A leucine on an exposed strand stands out at this site on a DUF3717 domain-containing protein from Pelagibacterium, with side chains of an 86-residue minibinder gathered around it. Every structure and binding effect described here is computed, not measured.

The target: MKTLTRNELALMLVWTFRDQRVESAAKPHGDALALYCNVMALPVAEAATIVHHARSGDVPPSDPVALARWTRGMILLCDMLAQPMCSLSIAEADGKPAGLAA

The starting binder: SSSNAPYLLIEVRRGDKTVRKYIPRKSSDEQVSDVIVEAVLEASRLTGGRKFSRREITSLMSDLALSGVLPAAEVRKLFERLFRMQ

The two are predicted to dock like this:
Amino acid sequence: MKTLTRNELALMLVWTFRDQRVESAAKPHGDALALYCNVMALPVAEAATIVHHARSGDVPPSDPVALARWTRGMILLCDMLAQPMCSLSIAEADGKPAGLAA
Amino acid sequence: SSSNAPYLLIEVRRGDKTVRKYIPRKSSDEQVSDVIVEAVLEASRLTGGRKFSRREITSLMSDLALSGVLPAAEVRKLFERLFRMQ
Repeated sequence: MKTLTRNELALMLVWTFRDQRVESAAKPHGDALALYCNVMALPVAEAATIVHHARSGDVPPSDPVALARWTRGMILLCDMLAQPMCSLSIAEADGKPAGLAA
Repeated sequence: SSSNAPYLLIEVRRGDKTVRKYIPRKSSDEQVSDVIVEAVLEASRLTGGRKFSRREITSLMSDLALSGVLPAAEVRKLFERLFRMQ
């Protein structure tokens, strides 16, 4: 997990949605797909605003309503990225432990 | 580097509990997704029966996305599935 400034996060969002086209691409960069998951967990209004403006590179939005939603979304994203709640890992393995259940 | 390991080990960690699932390395995307769901449910039972929050699901799915094990379409589909389970 990395701590990002809001400016760094904004540039990552443009890269994710405009350059990587994460919403539809078959093989986006894993970092882009991970950021996408975080954006999709936001409240609908903030998520929609972030996606719309990140696709075009118009960040931050100039419209005051969009700017307010963008700002709330950025605060929430920074918090989510700084404090991961759980973890998942997948690794190749040679064998199971002998007969023991998880 | 590559190996001939016959299994994938899927771990879900929540608090001080870790759920481990072994599946054949050549399992289908659907089988991998199903095992992840089962691991989430087991982790919920081991941590007081509390369902995974949206934030917790997002943490797992972010890690899955970074792993590269599933195609993006399958990551998106599993994400929606886990959110519906709440």

That leucine is the target's Leu88. The binder's first strand pairs with the strand carrying it, while its second and third helices cover the target helix spanning Leu33 to Ala41. Each round tests swaps in the binder against the reference, the best design so far.

Which is predicted to bind more strongly, the starting reference or Tyr7 to His? Neither; they look equivalent, so the reference stays. Histidine keeps the first strand's backbone hydrogen bond to target Ala93 but loses tyrosine's packing against Ala93, Asp94 and Gly95, which seems dispensable.

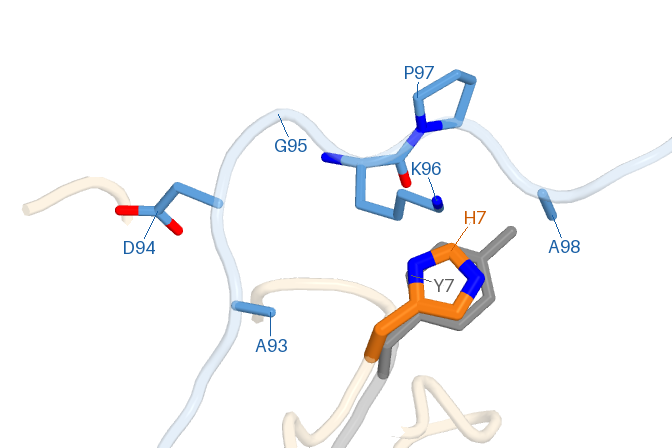
Tyr7 to His, with the old side chain gray, the new one orange and target residues Ala93 to Ala98 blue. Here and below, any dashes link polar atoms that lie close in one sampled model; the text counts only contacts that most of the models share.

Should I expect Val69 to Gly to leave predicted binding intact, or change it? Change it, for the better, and the variant becomes the reference. This loop valine rests against target Ile90, which glycine hardly reaches. Lost contact does not explain a gain, though glycine's flexibility may ease the turn between helices.

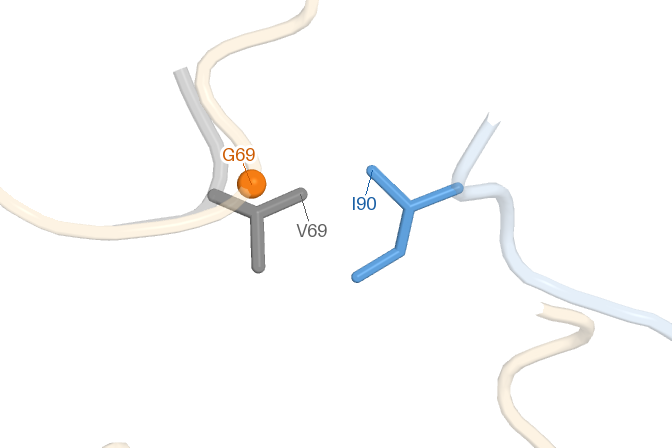
Val69 to Gly beside target Ile90.

Is Val75 to Arg an upgrade? No, a large predicted downgrade, and it is dropped. Both side chains reach from the third helix to target Leu33, but arginine probably pays for bringing a charge to that greasy surface. Binder Arg25 also loses its salt bridge to target Glu92.

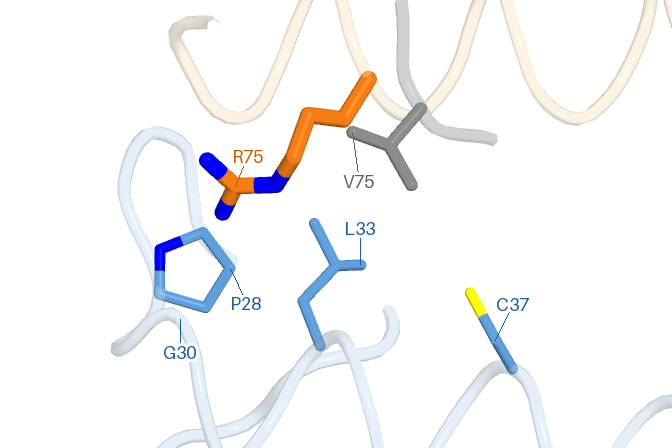
Val75 to Arg among target Pro28, Gly30, Leu33 and Cys37.

True or false: Asp16 to Gly with Phe79 to Gln would boost predicted affinity. True, it rises sharply, and both swaps enter the reference. Loop position 16 has no lasting target contact either way. In the third helix, glutamine lies against target Cys37, as phenylalanine does, and adds a hydrogen bond to its backbone, while binder Arg54 gains one to the backbone of target Met40. These bonds could explain the rise, but neither swap is tested alone.

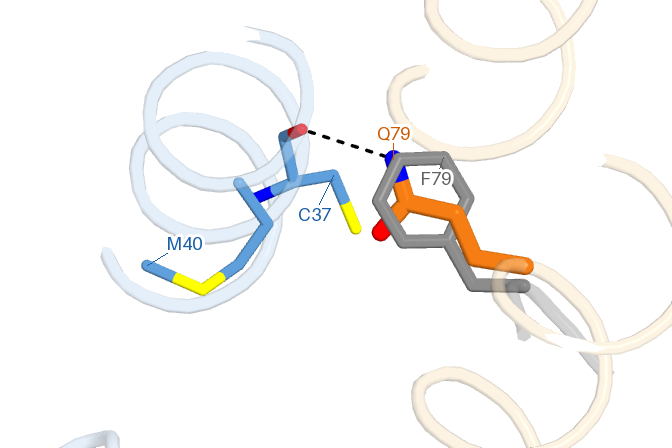
Phe79 to Gln near target Cys37 and Met40.

True or false: Glu11 to Val with Met61 to Trp would cost the binder some predicted binding. True, much is lost, and the pair is discarded. Position 11 keeps its strand pairing with target Ser89. In the second helix, methionine touches target Cys37, whereas tryptophan also meets Ala34 and Leu88. The big ring may crowd the interface, though either swap could be responsible.

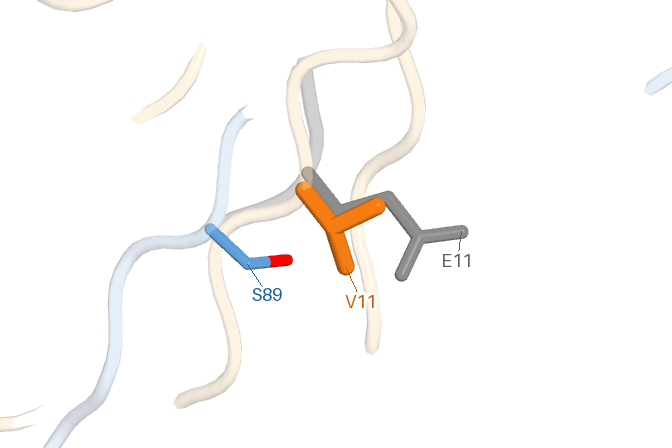
Glu11 to Val opposite target Ser89.

Rank Leu9 to Asn plus Val12 to Leu against the reference: which has stronger modelled binding? Neither, and the reference stands. In the first strand, position 9 still bonds to target Ala91 through its backbone, and position 12 still offers target Leu88 a hydrophobic side chain. Binder Ala5 and Pro6 lose their target contacts with no evident net cost.

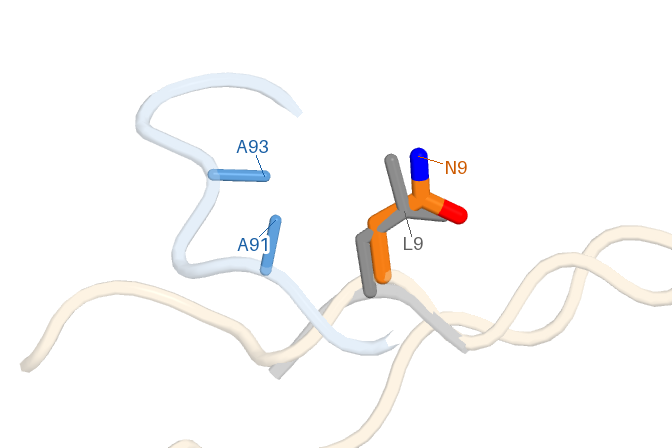
Leu9 to Asn alongside target Ala91 and Ala93.

Should I expect Asp63 to Thr to alter computed binding? No, it stays intact, and the reference keeps aspartate. Both side chains can hydrogen-bond, and this second-helix position holds its bond to the backbone of target Leu88 while its packing shifts from Leu88 to Ser87.

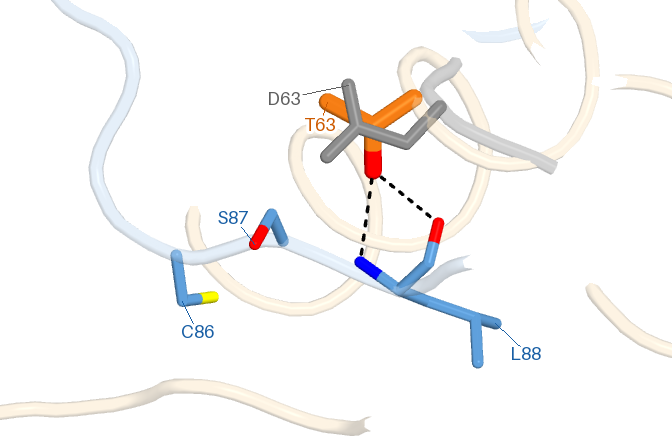
Asp63 to Thr by target Cys86, Ser87 and Leu88.

Is Val75 to Glu an upgrade? No, it is a steep downgrade in the prediction, so valine stays. Glutamate only grazes target Leu33, where valine sits snugly, and binder Ser59 loses its hold on target Met85 and Cys86. With either charge faring badly, position 75 appears to need a nonpolar side chain.

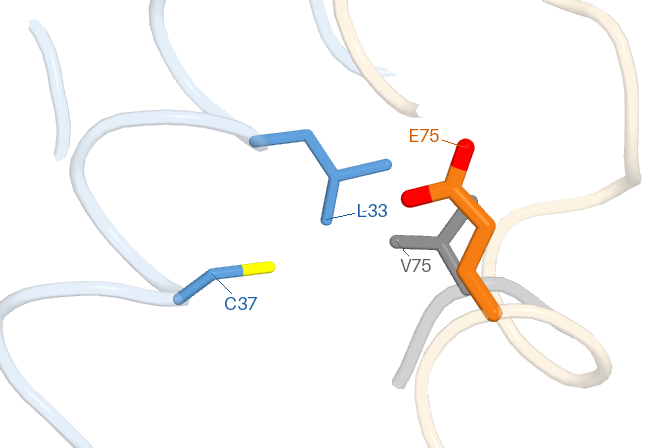
Val75 to Glu near target Leu33 and Cys37.

True or false: Asp63 to Asn with Gln79 to Phe would raise modelled affinity. False; it falls a long way, and neither is kept. Asparagine preserves the bond to target Leu88. Phenylalanine touches target Cys37 and Met40 but cannot make glutamine's hydrogen bond, and binder Arg54 loses its bond to Met40. Since position 63 tolerates threonine, suspicion falls on position 79, without proof.

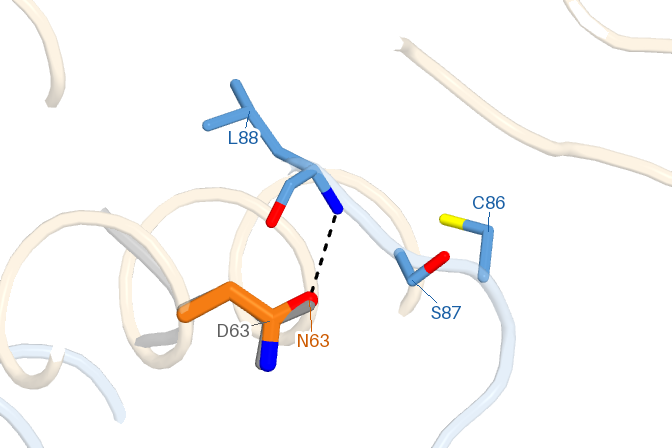
Asp63 to Asn by target Cys86, Ser87 and Leu88.

True or false: Thr58 to Ala would cost some predicted binding. False; it gains, and the variant becomes the reference. Threonine in the second helix presses against target Asn38, Ala41 and Met80, while alanine meets only Asn38. Binder Ser62 now reaches target Ala34, and binder Phe83 reaches target Met40, suggesting that a smaller side chain lets the helices settle together.

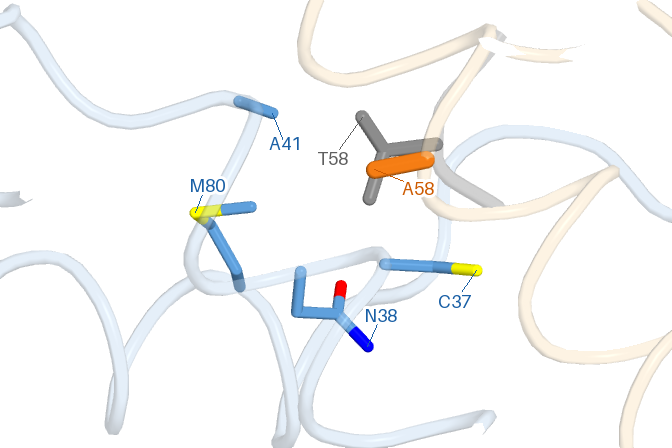
Thr58 to Ala among target Cys37, Asn38, Ala41 and Met80.

Which is computed to bind more strongly, Arg14 to Tyr or the reference? They look alike, so arginine remains. Either residue leans from the first strand onto target Cys86, a contact that apparently needs no positive charge.

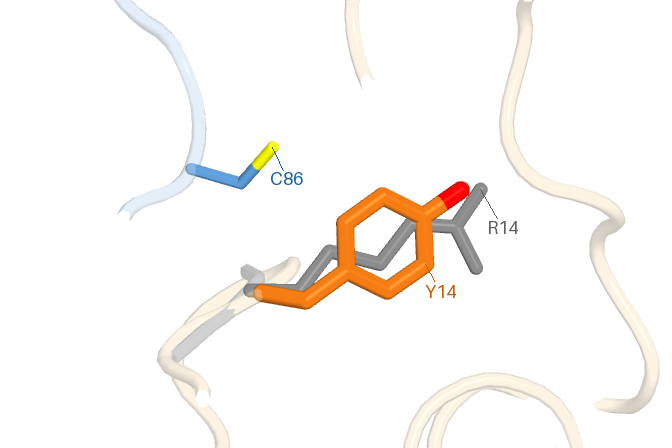
Arg14 to Tyr next to target Cys86.

Should I expect Ser3 to Tyr with Met61 to Phe to leave predicted binding intact, or change it? Leave it intact, and neither is adopted. In the opening loop, serine just brushes target Glu92, while tyrosine hydrogen-bonds to Asp94. Phenylalanine keeps methionine's contact with target Cys37, so a ring smaller than tryptophan's seems to fit, at least in this pairing.

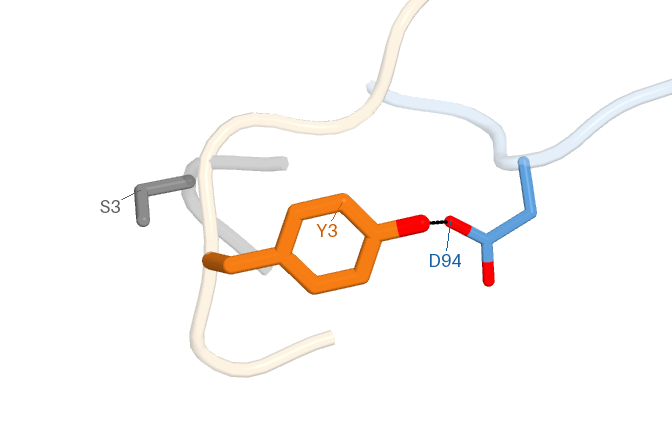
Ser3 to Tyr near target Asp94.

Is Ala58 to Ile an upgrade? No, a major predicted downgrade, and alanine stays. Isoleucine restores threonine's contacts with target Ala41 and Met80, but binder Arg54 lets go of target Met40 and Ala41, and binder Ser62 trades target Ala34 for a hydrogen bond to Asn38. Both branched residues trail alanine, probably because they wedge the helices apart.

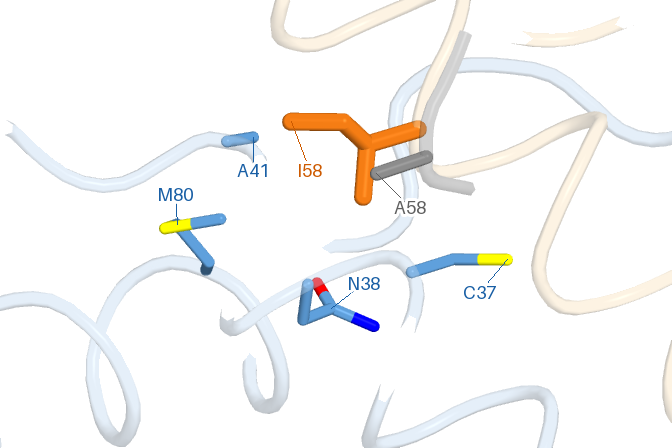
Ala58 to Ile among target Cys37, Asn38, Ala41 and Met80.

True or false: Val75 to Leu would boost computed affinity. False; it stays level, and the reference is unchanged. Leucine covers target Leu33 as valine does, which fits the idea that nonpolar character matters more here than exact shape.

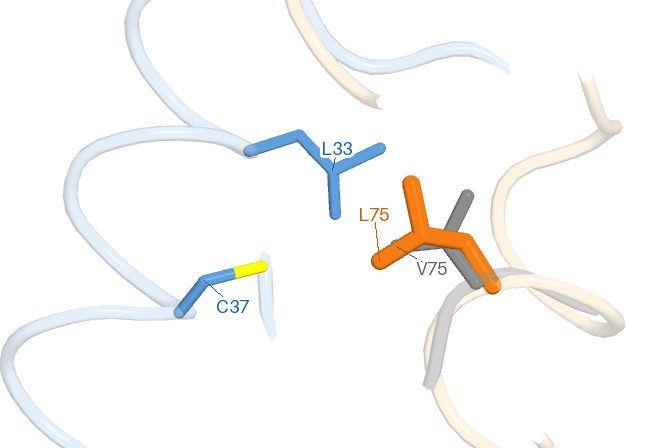
Val75 to Leu near target Leu33 and Cys37.

True or false: Arg54 to Tyr would sacrifice some modelled binding. False; it is retained, though the swap is not carried forward. At the start of the second helix, tyrosine keeps the contact with target Ala41 but lacks arginine's bond to the Met40 backbone. That bond therefore seems unlikely to explain the earlier large changes by itself.

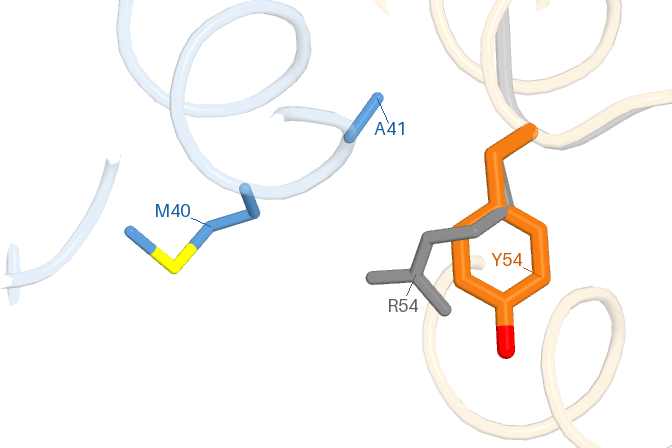
Arg54 to Tyr beside target Met40 and Ala41.

Rank Leu8 to Ala against the reference: which is expected to bind more strongly? Neither, so leucine stays. This first-strand leucine rests on target Glu92, whereas alanine only skims Ile90, Ala91 and Ala93. The neighbouring backbone pairing probably holds the strand regardless.

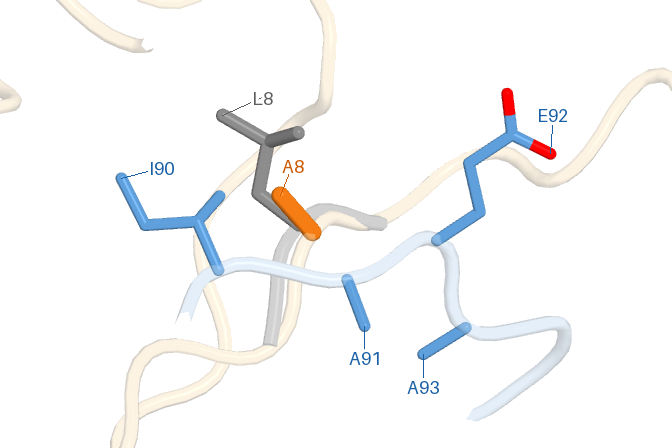
Leu8 to Ala opposite target Ile90 to Ala93.

Which design is best overall? The one carrying Asp16 to Gly, Thr58 to Ala, Val69 to Gly and Phe79 to Gln. It is predicted to bind far better than the start, with a confidently modelled interface.

Its sequence: SSSNAPYLLIEVRRGGKTVRKYIPRKSSDEQVSDVIVEAVLEASRLTGGRKFSRREIASLMSDLALSGGLPAAEVRKLQERLFRMQ

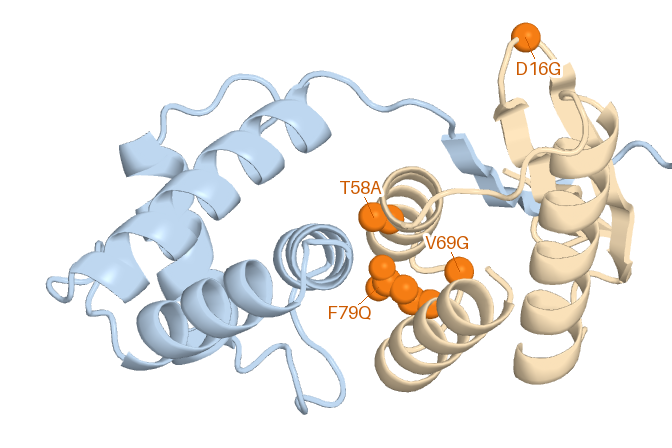
The final complex, with the target pale blue, the binder pale orange and side chains that differ from the start as orange spheres.

What does this target want from a binder? The predictions favor a strand whose positions 7, 9, 11 and 13 pair with the target backbone from Ala93 to Ser87, with latitude in several side chains. Binder Val12, Ile36, Leu60 and Leu64 give target Leu88 hydrophobic cover. Binder Arg55 forms a salt bridge with target Asp79, and binder Arg76 bonds to the target backbone at Val22, Glu23 and Ala25, although no round tests either arginine.

Elsewhere in the binder, the predictions favor tiny alanine at 58, glycine at 69, nonpolar valine or leucine at 75 and, probably, a hydrogen-bonding glutamine at 79, whose gain comes alongside Gly16. They disfavor branched bulk at 58, either charge at 75, and the pairs Val11 with Trp61 and Asn63 with Phe79.